The target is a TIR domain-containing protein from Actinomycetes: MTIQTVRIFLSWCRRDKVHKEALLHDLRPALRLFTDLRVEWWGDDRLMVGEEFTPAIVDRIDECDFGLLLTSTHYLVSPYIRKHELPRFAGPAADKGALPVMLGVLPPFGSEIDFGGLAELNMFSREGKSYSATTGPRRAEFAIDLAAEIRRRALGQNGYTAA
The starting binder is a nanobody, a single antibody domain that binds through three loops, CDR1 to CDR3: QVQLQESGGGLVQPGGSLRLSCAASGSTFDISHMGWYRQAPGKQRELVAAISKRGATDYADSVKGRFTISRDNAKNTVYLQMNSLKPEDTAVYYCTAFNSYLTRRYWGQGTQVTVSS

In silico complex, binder last:
């Protein structure tokens, strides 16, 4: 049996902490159900011993397999994310794959807002709704569907192709 | 699963122009951007220009104002117009496409551009 290990950089805005923690509360157990996947979380948790916060984030992005981008209006206006994180995952200079998630409400794509390249990617949501717009059992459903999408991305990076 | 077909390289005098083309075929739906890198002998491969699906561009400083990248979405083709060419632009130019979903970069075979008297 081969277990795929995937290193996922978690990109999120501090102002979204409540929703980020709520989503991860359900997402982590959903990911543990897969017997062929092990997820290692890279990012703001700073598990690397002895590293500086800002230089460590750049190194973490360099080392990740792809980014899970927990987007919202707060995310889009964060100067730190716009400067240091988002350009690695979205736009013409991106060199890492991305799975953007509609964590909070976003303006419609096609508006006169600079989305930093996010409008060119496939945003994950359920039924077009942000995670923040869900309640009760629908939050668990959001997390289960996201876990399945994460698995598809991780296994696809190993060269799986549609017939 | 993505094939890149390049054309347009060759020999040109300093101050001249060339237009490179690269057509992508295969599983291109998730290609987020395409562009060119170049590699001169003994040097590392470096970005020249890239363009996203919606037309956002990125250029190396050494080519800004002289090179223009564009794309034709209907043909899945990108073009690099190279003007005011210098001997320092001599390199093998590689078309590239990036798939953000699979985190995968595809490369063409390369085309030689030589700028010489």
């Amino acid at each position: 049996m081969t277990i795929q290990t995937v290193r996922i950089f978690l990109s999120w805005c501090r102002r979204d902490k409540v929703h980020k923690e709520a989503l991860l509360h359900d997402l982590r157990p959903a990911l543990r159900l897969f017997t062929d996947l092990r997820v290692e979380w890279w990012g703001d948790d700073r598990l690397m011993v002895g590293e500086e916060f800002t230089p460590a984030i750049v190194d973490r992005i360099d080392e990740c397999d792809f980014g899970l981008l927990l987007t919202s209006t707060h995310y889009l206006v964060s100067p730190y994310i716009r400067k240091h994180e988002l350009p690695r995952f979205a736009g013409p200079a991106a060199d890492k794959g991305a799975l953007p998630v509609m964590l909070g409400v976003l303006p419609p794509f096609g508006s006169e807002i600079d989305f930093g390249g996010l409008a060119e990617l496939n945003m994950f949501s359920r039924e077009g709704k942000s995670y923040s717009a869900t309640t009760g059992p629908r939050r668990a459903e959001f997390a289960i569907d996201l876990a399945a999408e994460i698995r598809r991305r991780a296994l696809g990076q190993n060269g799986y192709t549609a017939a | 699963q993505v094939q890149l077909q390049e054309s347009g390289g060759g020999l040109v005098q300093p101050g001249g122009s060339l237009r490179l083309s690269c057509a992508a075929s295969g599983s291109t739906f998730d290609i987020s951007h395409m562009g060119w890198y170049r590699q001169a002998p003994g040097k590392q491969r470096e970005l020249v220009a890239a363009i996203s699906k919606r037309g956002a561009t990125d250029y190396a400083d050494s080519v800004k104002g002289r090179f223009t990248i564009s794309r034709d979405n209907a043909k899945n083709t990108v073009y690099l117009q190279m003007n005011s060419l210098k001997p320092e632009d001599t390199a093998v130019y590689y078309c590239t496409a990036f798939n953000s979903y699979l985190t995968r970069r595809y490369w063409g075979q390369g085309t030689q551009v030589t700028v010489s008297s």

Residues are numbered sequentially along each chain, not by an antibody scheme. The site centered on the target's loop from Gly91 to Gly97. Pro92 lay beneath CDR2 and His33 of CDR1, while Phe98 of CDR3 covered Asp95 and Lys96. To one side, Ser52, Lys53 and Arg54 met the helical residues Ala119 and Glu120; to the other, Tyr101, Thr103 and Arg104 reached a helix around Arg153 to Gln157. Structures and outcomes here are computed, not measured: each verdict on binding reflects how a structure prediction model scored that variant's interface.

## Mutant 1: I51L

Against the best design so far, I51L in CDR2 was predicted to leave the binder essentially unchanged, so Ile51 stayed. Ile51 only grazed the target's Pro92, and Leu51 did the same. Thr103, away in CDR3, lost its hydrogen bond to Gln157. The near-tie probably reflects how alike the two side chains are in size and greasiness.

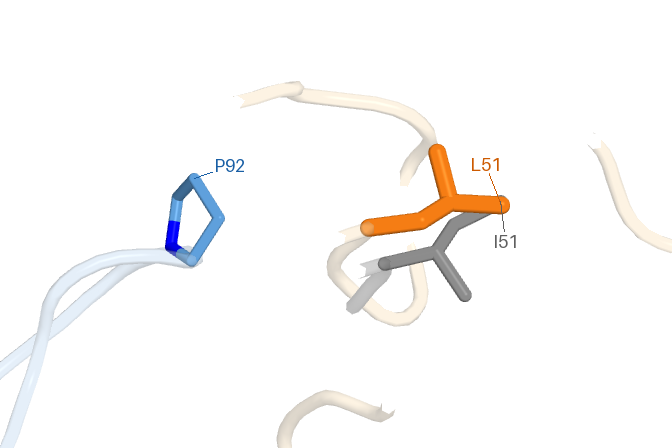
Close-up of I51L, with the old side chain in gray, the new one in orange and the target's Pro92 in blue. These views use one predicted model apiece and draw its polar contacts as dashes; only those that persist from model to model count as bonds in the text.

## Mutant 2: F98W

Under F98W in CDR3, predicted affinity for the target went down sharply, and Phe98 was kept. Phe98 had lain against the target's Asp95 and Lys96. With Trp98 the model found no placement it could trust, so there are no new contacts to explain the drop. Both side chains are aromatic, so the larger size of tryptophan is a plausible cause.

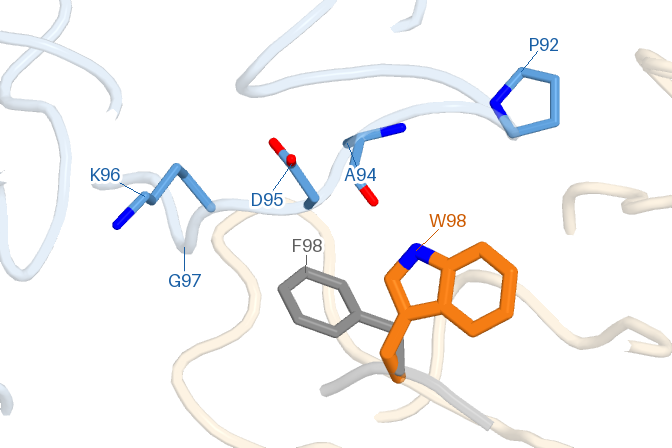
Close-up of F98W, laid onto the earlier design's pose, with the target's Pro92, Ala94, Asp95, Lys96 and Gly97.

## Mutant 3: A50I, R54K and F98D

The predicted affinity class for A50I and R54K in CDR2 with F98D in CDR3 was badly compromised, and none was kept. Ala50 had touched Pro92, Arg54 had covered Ala119 and Glu120, and Phe98 had covered Asp95 and Lys96. The mutant had no dependable pose. Asp98 would put a negative charge beside the target's Asp95, a likely problem, but the three changes cannot be separated.

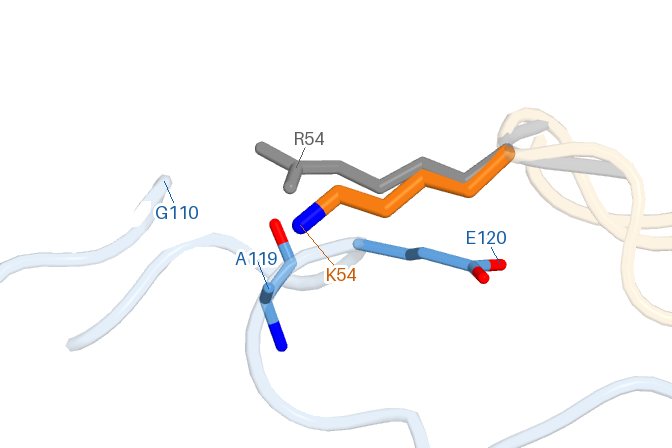
Close-up of R54K, laid onto the earlier design's pose, with the target's Gly110, Ala119 and Glu120.

## Mutant 4: D30T, S52D and S100G

Of the best design so far and the mutant carrying D30T in CDR1, S52D in CDR2 and S100G in CDR3, the better predicted binder was, by a wide margin, the former. It kept Asp30, which hydrogen-bonded to Asn122, Ser52, which hydrogen-bonded to Glu120 and touched Pro92, and Ser100, whose backbone paired with that of Ala98. The mutant's pose was unreliable. Asp52 would face Glu120 with like charge, which may have contributed; the share of each change is unknown.

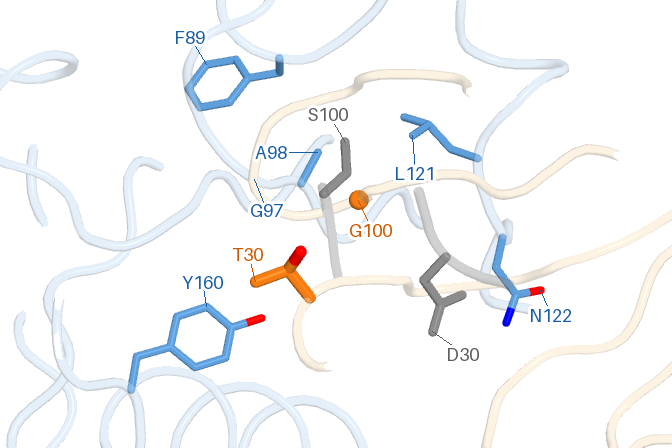
Close-up of S100G and D30T, with the target's Phe89, Gly97, Ala98, Leu121, Asn122 and Tyr160.

## Mutant 5: S52T

Carrying S52T in CDR2, the binder was predicted to form a stronger interaction with the target than the best design so far, and Thr52 was carried forward. Ser52 had touched Pro92 and hydrogen-bonded to Glu120. Thr52 kept that bond and also lay against Gly91 and Glu120. Threonine is serine plus a methyl group, and that extra nonpolar surface probably accounts for the gain.

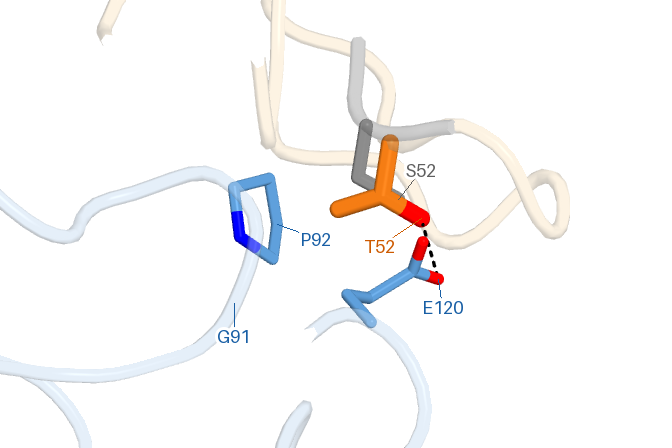
Close-up of S52T, with the target's Gly91, Pro92 and Glu120.

## Mutant 6: H33N, R54L and S100N

Against the best design so far, H33N in CDR1, R54L in CDR2 and S100N in CDR3 were together predicted to leave the binder about as good as before, and none was adopted. Asn33 stayed on Pro92 and hydrogen-bonded to the backbone of Gly91 and Ala94, where His33 had used Pro92 and Ala94. Leu54 lost Arg54's side-chain bond to the backbone of Ala119 but still covered Ala119 and Glu120. Asn100 bonded to the backbone of Phe89 and Ala98 and touched Gly97 and Leu121, while Thr103 lost its packing on Gln157. Gains and losses may simply have balanced.

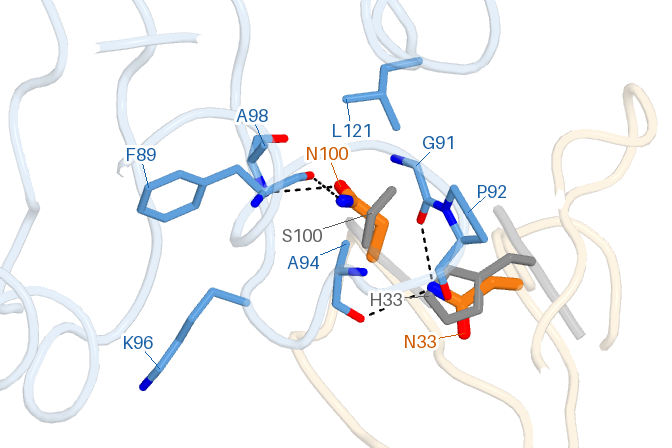
Close-up of S100N and H33N, with the target's Phe89, Gly91, Pro92, Ala94, Lys96, Ala98 and Leu121.

## Mutant 7: Y101F

Under Y101F in CDR3, predicted affinity for the target went down, and Tyr101 was retained. Tyr101 had hydrogen-bonded to Glu149 and rested on Arg153. Phe101 covered both Arg152 and Arg153 but lost the bond to Glu149. Phenylalanine lacks tyrosine's hydroxyl, so that lost polar contact is the likely cost in this version of the interface.

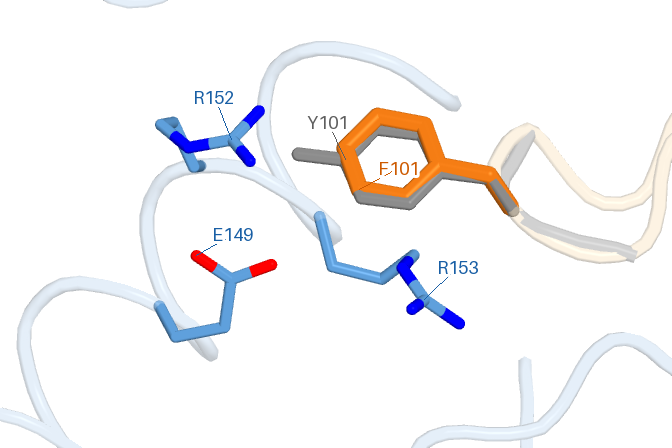
Close-up of Y101F, with the target's Glu149, Arg152 and Arg153.

## Mutant 8: H33N, S100N and T103N

The predicted affinity class for H33N in CDR1 with S100N and T103N in CDR3 was improved, and all three changes were carried forward. Asn33 stayed on Pro92 and hydrogen-bonded to the backbone of Gly91, Pro92 and Ala94. Asn100 bonded to the backbone of Ala98 and touched Gly97 and Leu121. Asn103 kept Thr103's bonds to the backbone of Asp65 and Gly97 but gave up its contacts with Lys96 and Gln157; the backbone of Tyr101 now bonded to Gln157. Asparagine's polar amide suits exposed backbone groups, a plausible reason for the gain, though no single change can claim it.

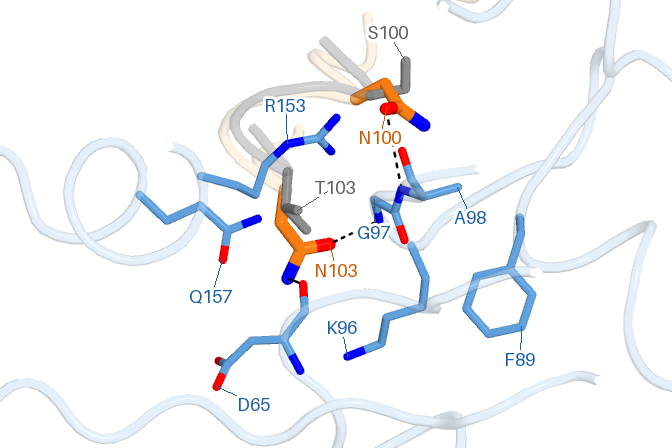
Close-up of T103N and S100N, with the target's Asp65, Phe89, Lys96, Gly97, Ala98, Arg153 and Gln157.

## Mutant 9: K53M, F98R and L102Q

Of the best design so far and the mutant with K53M in CDR2 and F98R and L102Q in CDR3, the better predicted binder was the former, by far. Phe98, Lys53 and Leu102 therefore stayed. Met53 gained a backbone bond to Glu120, and Gln102 still only grazed Gly156. Arg98 bonded to the backbone of Ala94 and Lys96, yet Asn33 lost its bond to Ala94, Asn100 its packing on Gly97, and Tyr101 its backbone bond to Gln157. Arg98 also set a positive charge against Lys96, which may have hurt, although the changes came together.

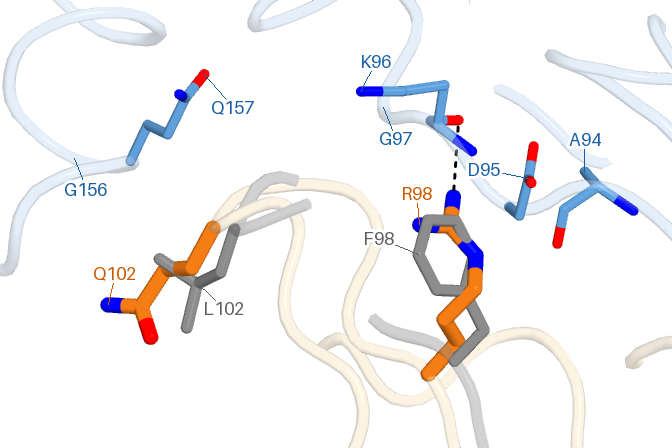
Close-up of F98R and L102Q, with the target's Ala94, Asp95, Lys96, Gly97, Gly156 and Gln157.

## Mutant 10: D58T, L102M and R104P

Carrying D58T in CDR2 with L102M and R104P in CDR3, the binder was predicted to form a far weaker interaction than the best design so far, and all three were dropped. Thr58 touched Pro92 and Ala93, and Met102 newly covered Phe66, Arg153 and Ala154. Pro104 lost Arg104's slight contact with Gln157. Meanwhile Asn33 and Ala50 came off Pro92, and Asn33 lost its bond to Ala94. Losing that central contact may have outweighed the additions, but the contacts do not show which change was responsible.

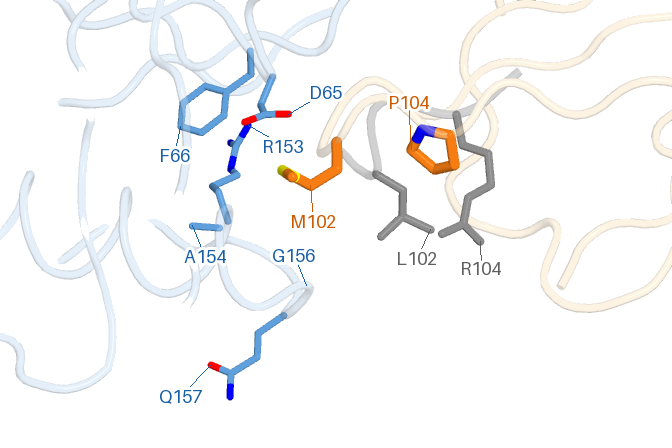
Close-up of L102M and R104P, with the target's Asp65, Phe66, Arg153, Ala154, Gly156 and Gln157.

## Mutant 11: A56P

Against the best design so far, A56P in CDR2 was predicted to leave the binder much as it was, and Ala56 stayed. Ala56 brushed Pro92; Pro56 brushed Pro92 and Glu120, and Phe98 gained contact with Gly97. Both side chains are small and nonpolar, and such light contact probably mattered little.

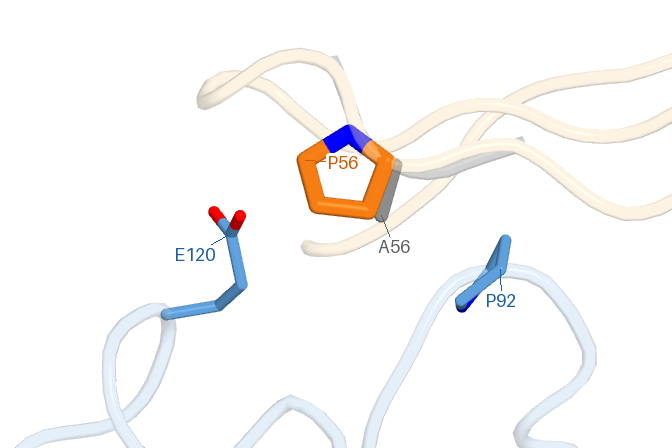
Close-up of A56P, with the target's Pro92 and Glu120.

## Mutant 12: A56S, T57Y and N103Q

Under A56S and T57Y in CDR2 with N103Q in CDR3, predicted affinity went down, and the earlier residues were kept. Ser56 and Tyr57 grazed Pro92 just as Ala56 and Thr57 had. Gln103 still touched Gly97 but lost Asn103's hydrogen bonds to the backbone of Asp65 and Gly97. Glutamine has the same amide on a longer side chain, so a poorer fit there is the likeliest reason, though not an isolated one.

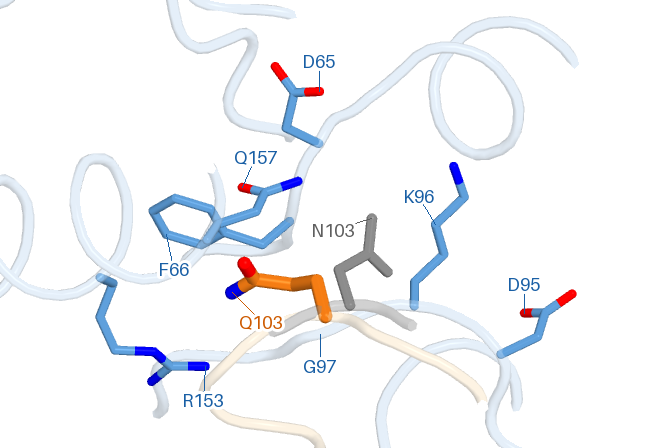
Close-up of N103Q, with the target's Asp65, Phe66, Asp95, Lys96, Gly97, Arg153 and Gln157.

## Mutant 13: I51G, T52Y and R105Y

The predicted affinity class for I51G and T52Y in CDR2 with R105Y in CDR3 was severely compromised, and none was kept. Thr52 had covered Gly91, Pro92 and Glu120 and bonded to Glu120, while Arg105 had bonded to the backbone of Ala94. The model gave no trustworthy pose for the mutant. Tyrosine is much bulkier than threonine, which may have crowded position 52, but the three effects cannot be untangled.

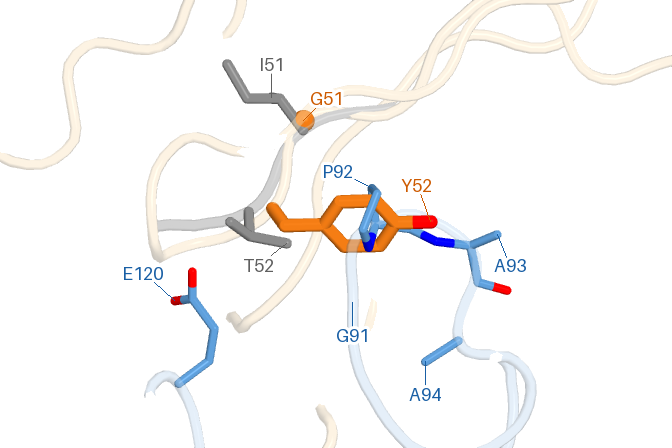
Close-up of T52Y and I51G, laid onto the earlier design's pose, with the target's Gly91, Pro92, Ala93, Ala94 and Glu120.

## Mutant 14: R54L

Of the best design so far and the R54L mutant, changed in CDR2, neither was predicted to be the clearly better binder, and Arg54 stayed for the time being. Leu54 lost the side-chain bond to the backbone of Ala119. It still covered Ala119 and Glu120, and its backbone still bonded to Glu120. Leucine's nonpolar surface seems to have made up for the missing polar contact.

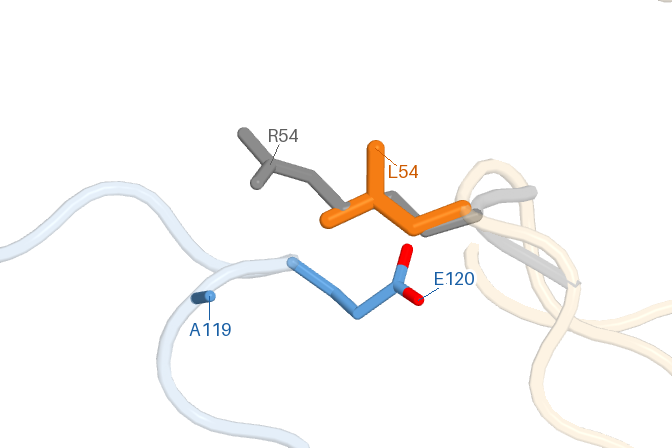
Close-up of R54L, with the target's Ala119 and Glu120.

## Mutant 15: N33D

Carrying N33D in CDR1, the binder was predicted to form a much weaker interaction than the best design so far, and Asn33 was kept. Asn33 had rested on Pro92 and bonded to the backbone of Gly91, Pro92 and Ala94. Asp33 gave no pose to rely on. The two side chains are nearly the same size, so the added negative charge is the probable culprit.

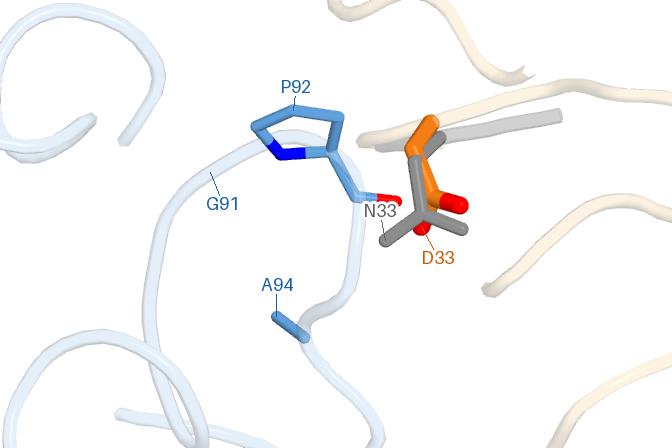
Close-up of N33D, with the target's Gly91, Pro92 and Ala94.

## Mutant 16: N33W, A50V and R54I

Against the best design so far, N33W in CDR1 with A50V and R54I in CDR2 was predicted to leave a far poorer binder, and all three were rejected. Trp33 kept only the bond to the backbone of Ala94. Val50 still touched Pro92, but Ile54 kept only packing on Glu120, and Arg105 lost its bond to Ala94. Tryptophan's bulk may have disturbed the center of the site, though the other changes could have added to the damage.

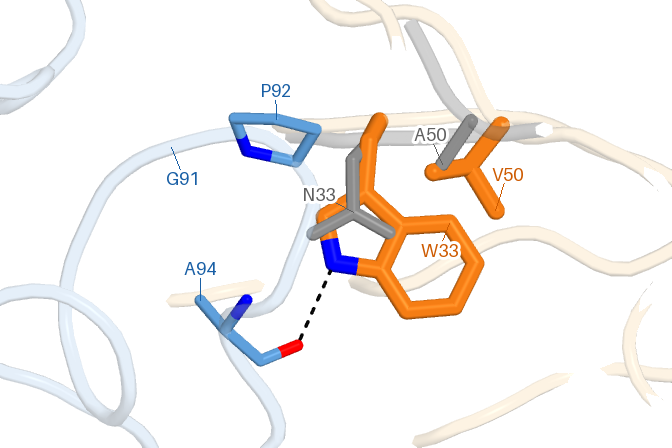
Close-up of N33W and A50V, with the target's Gly91, Pro92 and Ala94.

## Mutant 17: S32V, R54L and Y101F

Under S32V in CDR1, R54L in CDR2 and Y101F in CDR3, predicted affinity for the target went up, and all three changes were adopted. Ser32 had made no steady contact; Val32 lay against Leu121. Leu54 behaved as it had alone. Phe101 covered Arg152 and Arg153 and kept the backbone bond to Gln157. By this stage Tyr101 no longer bonded to Glu149, so its hydroxyl had less to lose. The new nonpolar contact at Leu121 may have helped, but the gain belongs to the set.

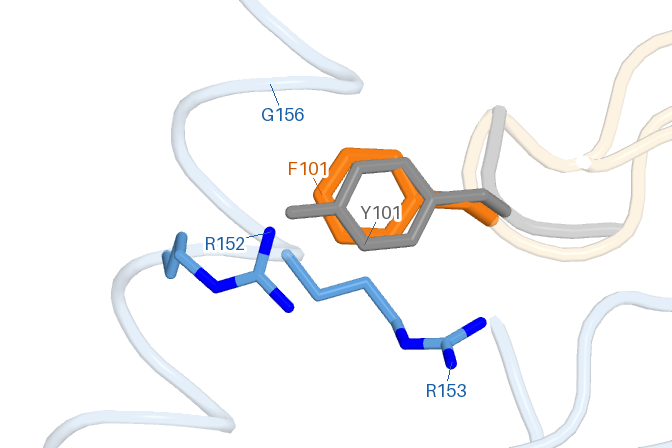
Close-up of Y101F, with the target's Arg152, Arg153 and Gly156.

## The final design

The last mutant was the best overall, predicted to bind far better than the starting design, with a confidently modelled interface. It carried S32V, H33N, S52T, R54L, S100N, Y101F and T103N: QVQLQESGGGLVQPGGSLRLSCAASGSTFDIVNMGWYRQAPGKQRELVAAITKLGATDYADSVKGRFTISRDNAKNTVYLQMNSLKPEDTAVYYCTAFNNFLNRRYWGQGTQVTVSS

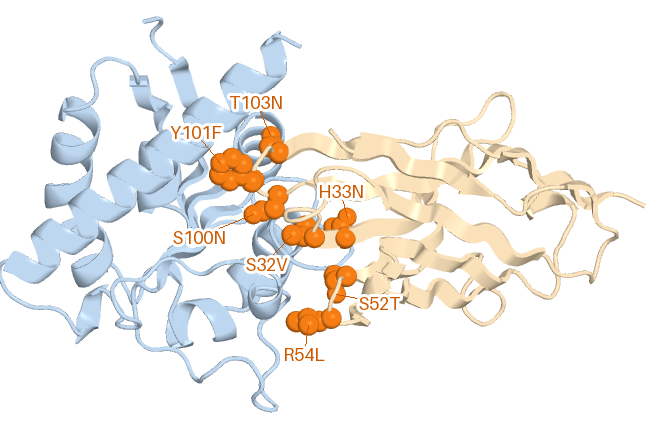
The whole final complex, with the target in pale blue, the binder in pale orange and the side chains that differ from the start as orange spheres.

## What this target wants from a binder

The predictions favor a close, mostly uncharged fit around the target's Gly91 to Gly97 loop. Position 33 needs a neutral polar side chain that can rest on Pro92 and bond to the nearby backbone; aspartate was strongly disfavored, and tryptophan failed in company. Position 52 favors threonine, while aspartate and tyrosine appeared only in failed sets.

Position 98 should stay phenylalanine: tryptophan failed alone, and aspartate and arginine failed in combination. Asparagine looks favorable at 100 and 103, where it bonds to the target's backbone, although its benefit was never isolated at either position. Glutamine at 103 came with lost bonds and weaker predicted binding.

Leucine can replace arginine at 54 without a clear penalty. Position 101 depends on its surroundings: tyrosine was favored while it reached Glu149, and phenylalanine was accepted later as part of a successful set. Valine at 32 may help by touching Leu121. Arg105, which bonds to the backbone of Ala94, is best left alone, since its one replacement came in a failed set. Positions 51 and 56 tolerated small nonpolar swaps but offered no clear gain.

Above all, the predictions warn against new charge or bulk at the center of the site, and against counting added contacts as progress when those around Pro92 are lost.